# Designing a minibinder against RuvX

The target is the Holliday junction resolvase RuvX from Micrococcaceae, possibly one domain of it: MTSRRGVRLGLDVGSVRVGLAQSDPDALLATPLRTLQRDARKGSDLNIVVKEALSQQVHIIYVGLPQTLRGSESASAEAARLLAQELAGRLAAAGSTAEVRLVDERFSTTTAHRQLHQAGVPGRAHRKVVDQMAAAGILQHALEIEKSTGSPAGQAVQAKIGTDDGGTGESRAGGHSVAE

The starting minibinder is: QEEEEEEEEEELLQKLMQKFFKMVLKAVREVLREEGLSSEKGLRKLLAKVMNWLQKNPDVVLEYLEEMAEHEDEEDEEEQQRLVKAMVERIKNQ

A model of the two together, with the target as the first chain:
Amino acid sequence: MTSRRGVRLGLDVGSVRVGLAQSDPDALLATPLRTLQRDARKGSDLNIVVKEALSQQVHIIYVGLPQTLRGSESASAEAARLLAQELAGRLAAAGSTAEVRLVDERFSTTTAHRQLHQAGVPGRAHRKVVDQMAAAGILQHALEIEKSTGSPAGQAVQAKIGTDDGGTGESRAGGHSVAE
Amino acid sequence: QEEEEEEEEEELLQKLMQKFFKMVLKAVREVLREEGLSSEKGLRKLLAKVMNWLQKNPDVVLEYLEEMAEHEDEEDEEEQQRLVKAMVERIKNQ
């Protein structure tokens, strides 16, 4: 059963920074990994994530989706969806089999992140710790859902298909996992 | 030159974070073992509680990272492990 073993990654997508976390192969504990600078134009942060996914043979990458309590989409949610779609495309182009999934953040640590900004001028290390802990929280939540349901958390994100198969509706074999 | 220093700082932070969370996992397992509660469900429940607490207390995480950066020998690591276990015990009892 693939959901029993393999490293997972978690991303907390901000407008300026991306927090990155990883799990152990047994999917027990999410731990902070690093903080990346968000590069929406060139995607240099996504290249780093792809390298990480290849080097650890990552099974699933969870991207936090910051929705409001009513479920409406904000600019932050749209940015997270766009990042996830681009990441899925880069993973596929690099030959990774890692699946990208969006996970609802409504009960994760958005409050801690905002309080840090209101509390003044935090040190650079403190900001990185906050971002990485947020990513770890998103990932830990996804791991708990995996264990309780026996299935990956959230919603699968598909890479864009750049060929003429858009008119048939067929999925390419081995191009992405069958999602709900 | 500045990008190289920033990369070295990020690598150090990664190492310390991984070390800290390995200590957290070990502490959680030890606390549960001492109480006869070593089920996987118990492990995941306490880990979730500890992770939720740490997310709300990033200053505490930073304190442990600074301690580990300044004190690196095996005796320091044993003391750090004991401190992490005490933290887990306090969180468990909240």

All structures and binding outcomes here are computed predictions, not measurements.

1. What happens when the binder's first helix takes the mutation F21E? By the model, the variant is far less likely to bind than the starting design. F21 rests against the target's T31, P32 and M133, whereas with glutamate the binder cannot be placed reliably at all. The probable cause is that a charged group cannot replace an aromatic ring on this largely nonpolar patch. The starting design remains the incumbent, the best design so far.

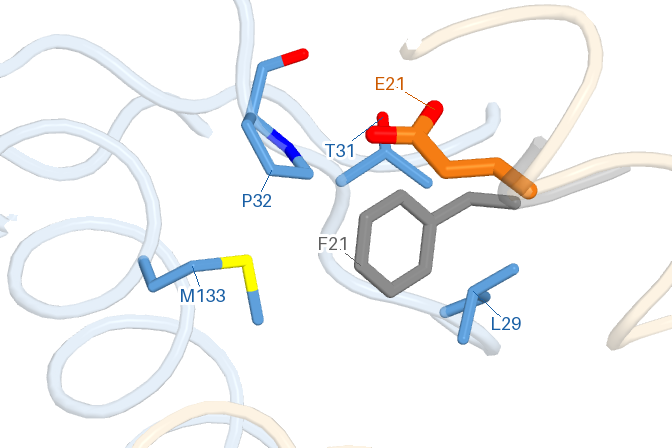
F21E is shown beside the target's L29, T31, P32 and M133, with the old side chain gray, the new one orange and target residues blue. Each close-up shows one of several predicted models, with close polar atoms joined by dashes; the discussion ignores those that don't recur across predictions.

2. How does a charge reversal on the same helix, E10K, fare? The model rates this variant less likely to bind. E10 forms a salt bridge with the target's K128 and a hydrogen bond to the backbone of T35, while K10 makes no lasting contact. Lysine presumably suits this spot poorly because it brings one positive charge toward another. The incumbent stays.

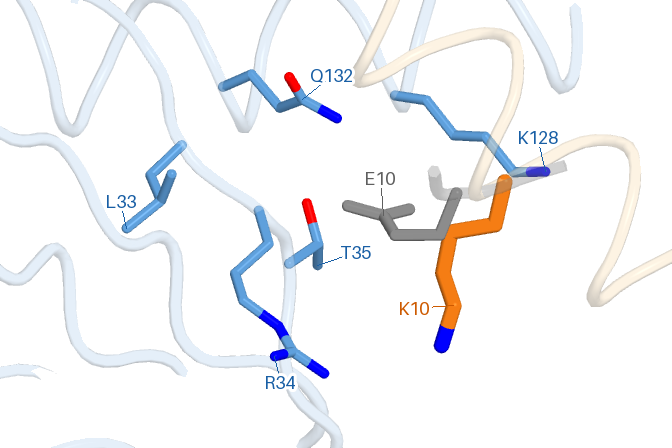
E10K is shown with the target's R34, T35, K128 and Q132.

3. What do A48M and H71Y do together? They make a variant that is more likely to bind, by the model. On the binder's second helix, A48 touches the target's E144, while the longer M48 lies against Q140 and H141. The binder's R44 also shifts, leaving the target's A27 and L28 for a salt bridge with E144. Position 71, in a loop, has no consistent contact as either residue. Methionine's reach is a plausible explanation, but neither mutation is tested alone, so the credit cannot be assigned. Both enter the new incumbent.

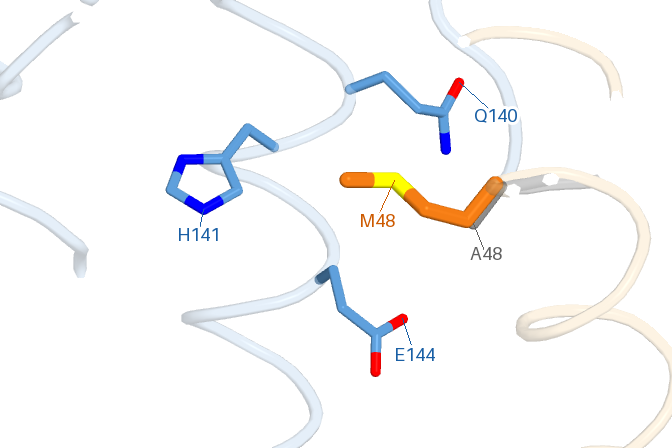
A48M is shown with the target's Q140, H141 and E144.

4. What about aspartate at binder position 21, F21D? This variant is predicted to be far less likely to bind, and it is dropped. The ring's contacts with the target's T31, P32 and M133 give way to a complex with no dependable arrangement. Two acids of different lengths now give the same result, which suggests that the patch needs nonpolar bulk.

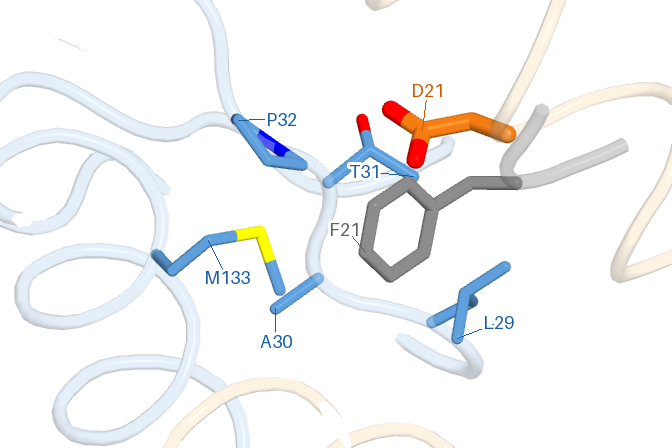
F21D is shown with the target's T31, P32 and M133.

5. Does side-chain length matter in E10D? Hardly: by the model, the variant is about as likely to bind as the incumbent. In the incumbent, E10 touches the target's R34, hydrogen bonds to Q132 and the T35 backbone, and pairs with K128. The shorter D10 keeps only the K128 salt bridge. Taken with E10K, this points to the negative charge as the main thing the position supplies. E10 is retained.

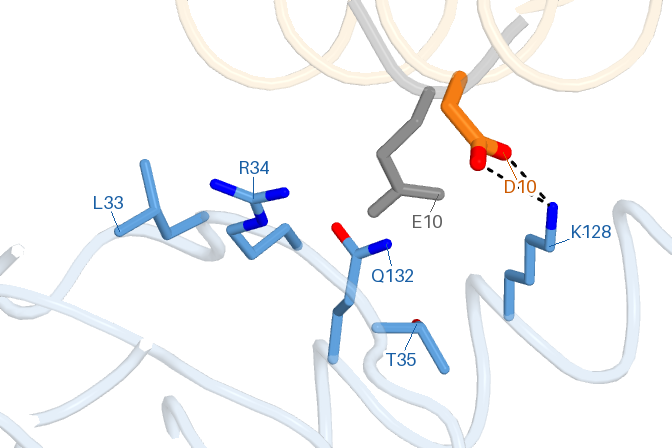
E10D is shown with the target's R34, T35, K128 and Q132.

6. What follows from L47A, on the binder's second helix? The modelled chance of binding falls sharply. L47 sits against the target's L28, whereas A47 touches L29 instead. Other contacts rearrange, and the binder's E10 loses its hydrogen bond to the target's T35 backbone. A methyl group may be too small to fill the space beside these two leucines. The incumbent keeps L47.

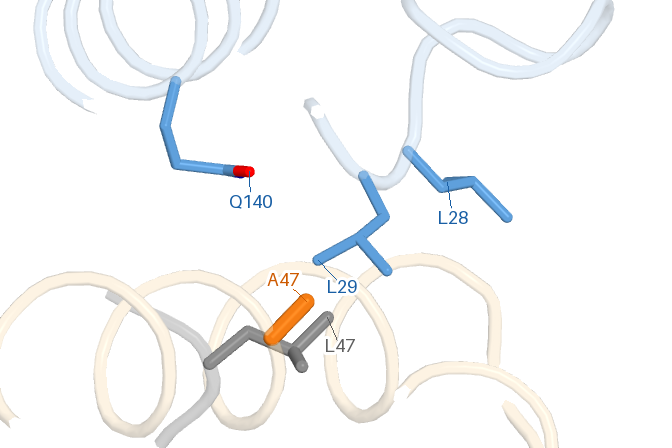
L47A is shown with the target's L28, L29 and Q140.

7. How does the pair L25V and Q55N compare? The model finds it much less likely to bind. On the first helix, L25 only grazes the target's L28 and L29, and V25 settles against L29. On the second, Q55 hydrogen bonds to the target's T109 and touches M133, while N55 keeps only the M133 contact. The binder's L43 and L47 both lose the target's L28 as well. Either shortened side chain could be responsible, and neither is carried forward.

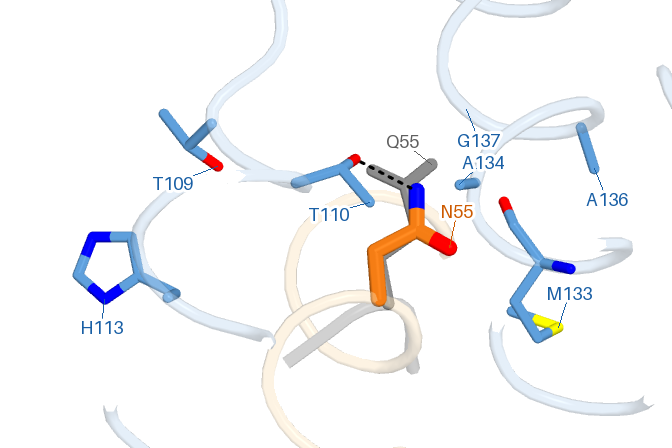
Q55N is shown with the target's T109, T110 and M133.

8. What is the effect of L83K, on the binder's fourth helix? Binding becomes more likely, by the model. Neither leucine nor lysine holds a contact with the target here. Elsewhere, the binder's E6, L25 and M51 gain packing against the target's R124, L29 and A136 respectively, while Q55 loses M133. The effect may be indirect, since the contacts offer no clear explanation. L83K joins the incumbent.

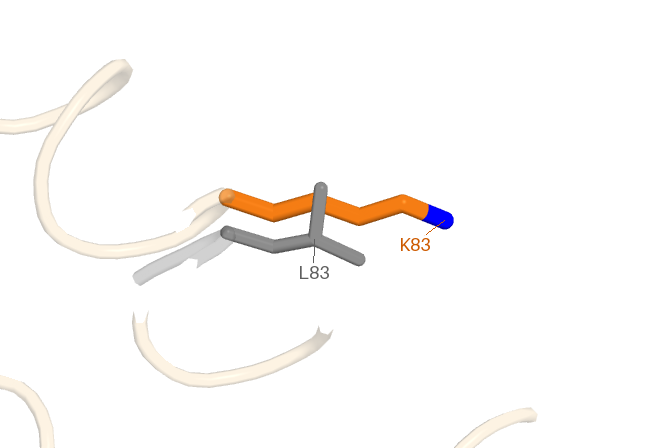
L83K is shown with no target residue close enough to be drawn.

9. What comes of L54R, on the second helix? The variant is far less likely to bind in the prediction, so L54 stays. Leucine only brushes the target's M133, yet arginine leaves the binder without a convincing placement. A long, charged side chain probably cannot be accommodated so near the nonpolar patch. A residue that makes little contact can still be hard to replace.

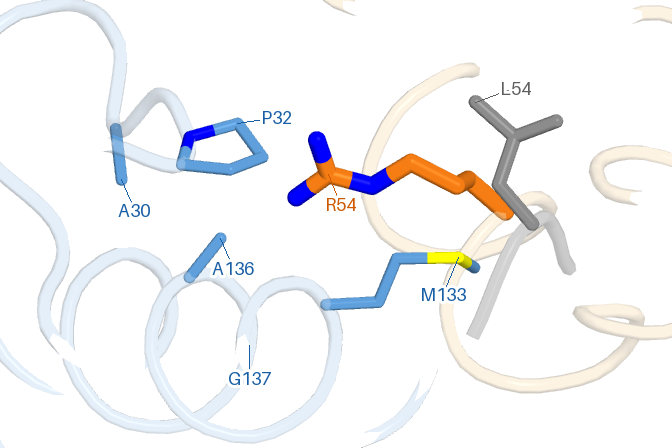
L54R is shown with the target's P32, M133, A136 and G137.

10. And D59Q, on the binder's third helix? The predicted likelihood of binding is essentially unchanged. D59 hydrogen bonds to the target's H126, while Q59 only skims H117 and H126. That bond therefore appears dispensable, perhaps because water can satisfy such polar groups just as well. The incumbent keeps D59.

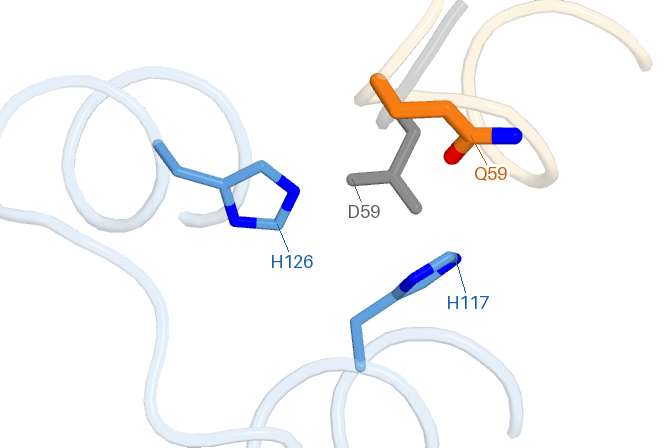
D59Q is shown with the target's H117 and H126.

11. Where does L47H leave the binder? It is about as likely to bind as the incumbent, by the model. Leucine's contact with the target's L28 is replaced by histidine packing against L29 and hydrogen bonding to the A30 backbone. Set beside L47A, this suggests that the position needs some bulk, and that a polar ring will serve if it finds a partner. With no gain, L47 remains.

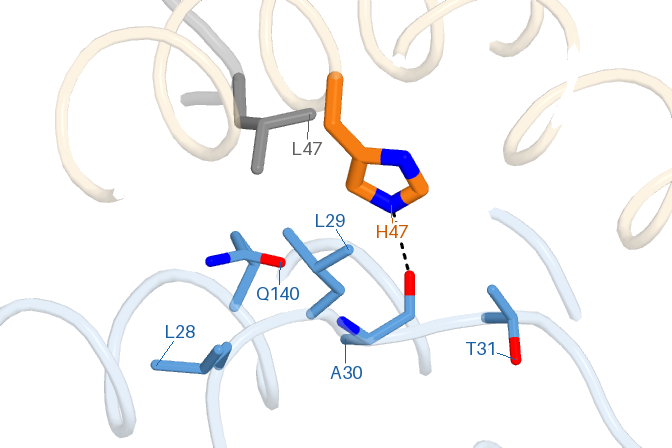
L47H is shown with the target's L28, L29 and A30.

12. How does histidine do one turn earlier, in R44H? The model makes this variant less likely to bind. R44 forms a salt bridge with the target's E144 and lies along K147. H44 still touches K147 but offers E144 only a hydrogen bond, and the binder's M48 and M51 lose the target's H141 and A136 respectively. The shorter, mostly neutral side chain seems a poorer match for the acid. R44 is kept.

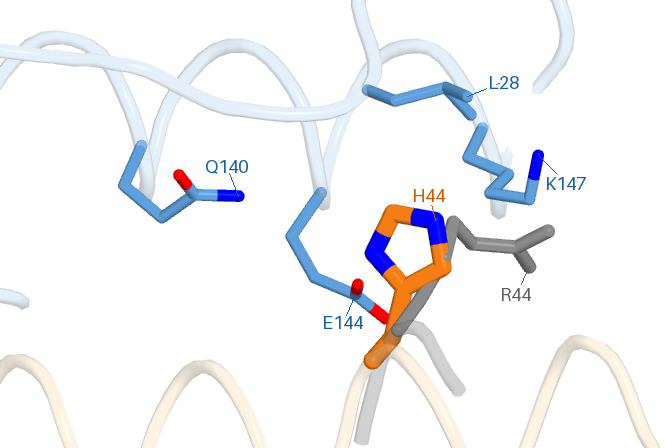
R44H is shown with the target's E144 and K147.

13. What does M51W do on the second helix? It leaves the binder much less likely to bind, by the model. M51 nestles against the target's A136 and Q140. W51 keeps A136 but exchanges Q140 for M133, and the binder's P58 loses the target's H113. The large, rigid ring may be too bulky for the site and nudge the binder out of position. The incumbent is unchanged.

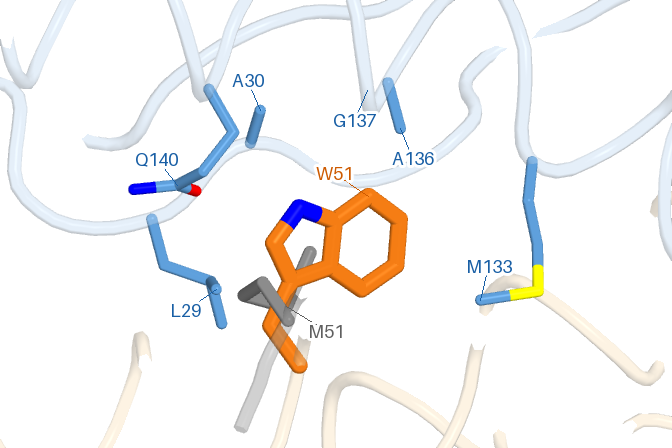
M51W is shown with the target's M133, A136 and Q140.

14. How about M48R? Here the prediction is a variant less likely to bind. M48 packs against the target's Q140 and H141, whereas R48 hydrogen bonds to H141 and touches E144. Meanwhile the binder's R44 loses its salt bridge to E144. Two arginines a turn apart may interfere with each other, and the new hydrogen bond seems not to repay the lost packing. M48 stays.

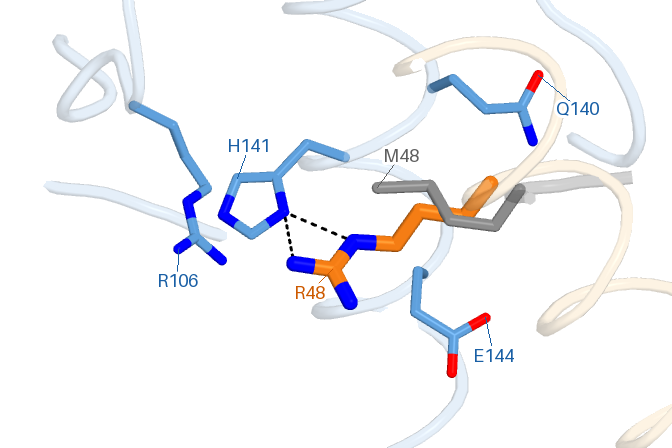
M48R is shown with the target's Q140, H141 and E144.

15. What happens with L13W and R44K combined? The model judges the variant far less likely to bind. In the incumbent, L13 lies against the target's K128, and R44 engages E144 and K147. The variant has no trustworthy bound structure from which to read new contacts. Tryptophan could crowd the first helix, or lysine could be a poor substitute for arginine, but the two effects cannot be separated. Both mutations are discarded.

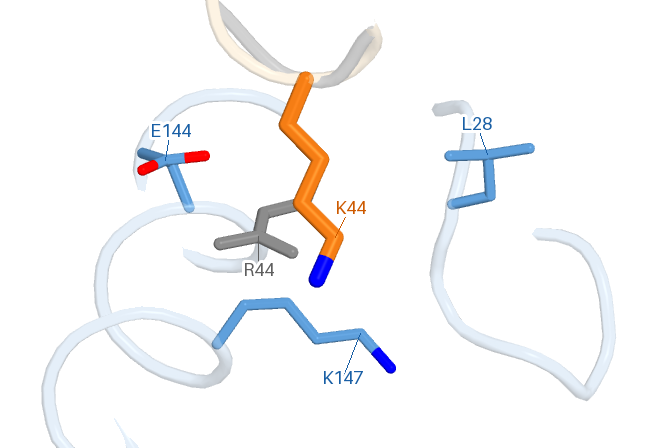
R44K is shown with the target's L28, E144 and K147, the variant being laid onto the earlier design's pose.

16. What does isoleucine bring in M51I? The variant is more likely to bind, by the model. I51 keeps methionine's contacts with the target's A136 and Q140 and adds L29. The binder's F21 and L47 also gain L29, and E40 forms a salt bridge with the target's K147. A compact, branched side chain appears to complete a nonpolar cluster where tryptophan is too large. This variant becomes the incumbent.

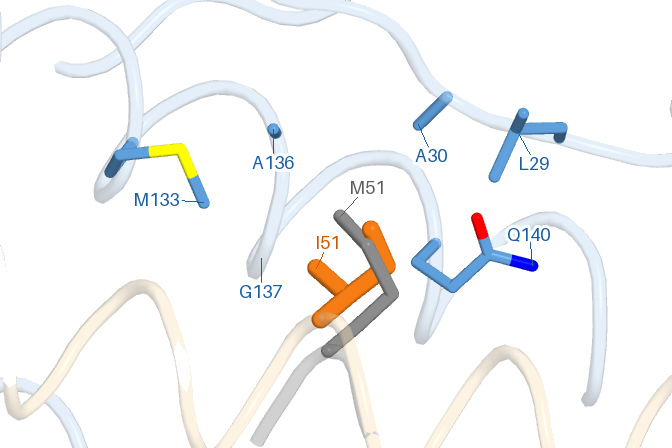
M51I is shown with the target's L29, A136 and Q140.

17. Does K41R, on the second helix, make a difference? By the model, binding is about equally likely. Neither residue makes a persistent contact with the target, and the charge is preserved, so the interface presumably feels little change. K41 is retained.

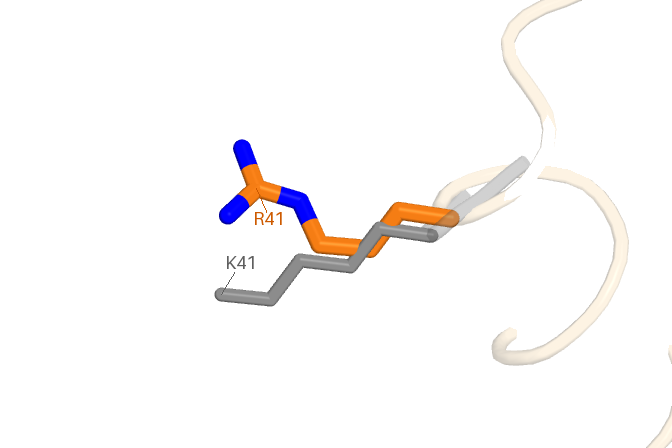
K41R is shown with no target residue near enough to be drawn.

The best design overall comes from variant 16 and carries A48M, M51I, H71Y and L83K. It is predicted to be far more likely to bind than the starting design, and its interface is modelled with confidence.

Its sequence is: QEEEEEEEEEELLQKLMQKFFKMVLKAVREVLREEGLSSEKGLRKLLMKVINWLQKNPDVVLEYLEEMAEYEDEEDEEEQQRKVKAMVERIKNQ

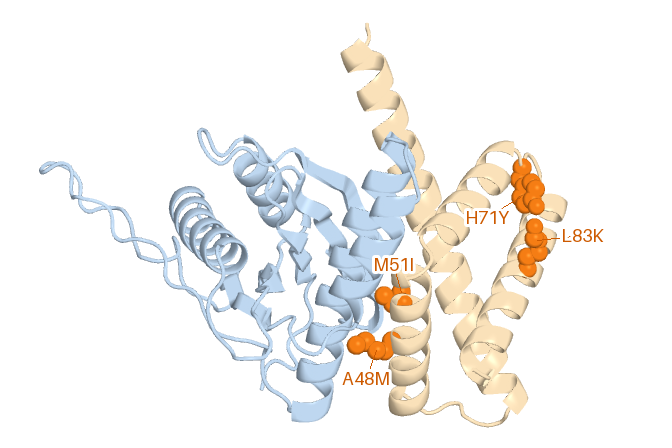
The whole final complex is shown with the target pale blue, the binder pale orange and the side chains that differ from the start as orange spheres.

What, then, does this target want from a binder? The predictions favor a nonpolar core around the target's L28, L29, P32, M133 and A136. That means a hydrophobic ring at binder position 21, a medium-sized residue such as leucine or histidine at 47, and compact isoleucine at 51. Leucine is preferred to arginine at 54, as is methionine at 48, against the target's Q140 and H141.

Around that core, the predictions favor an acid at binder position 10 for the target's K128. They also favor arginine over histidine at 44, although its salt bridge to E144 is absent from the final model. The binder's E6 and E9 pair with the target's R124, and E40 with K147, but these positions are untested. Lysine at 83 helps without any direct contact. The changes to avoid are acids at 21, lysine at 10, alanine at 47, tryptophan at 51, arginine at 48 or 54, and the combinations L25V with Q55N and L13W with R44K.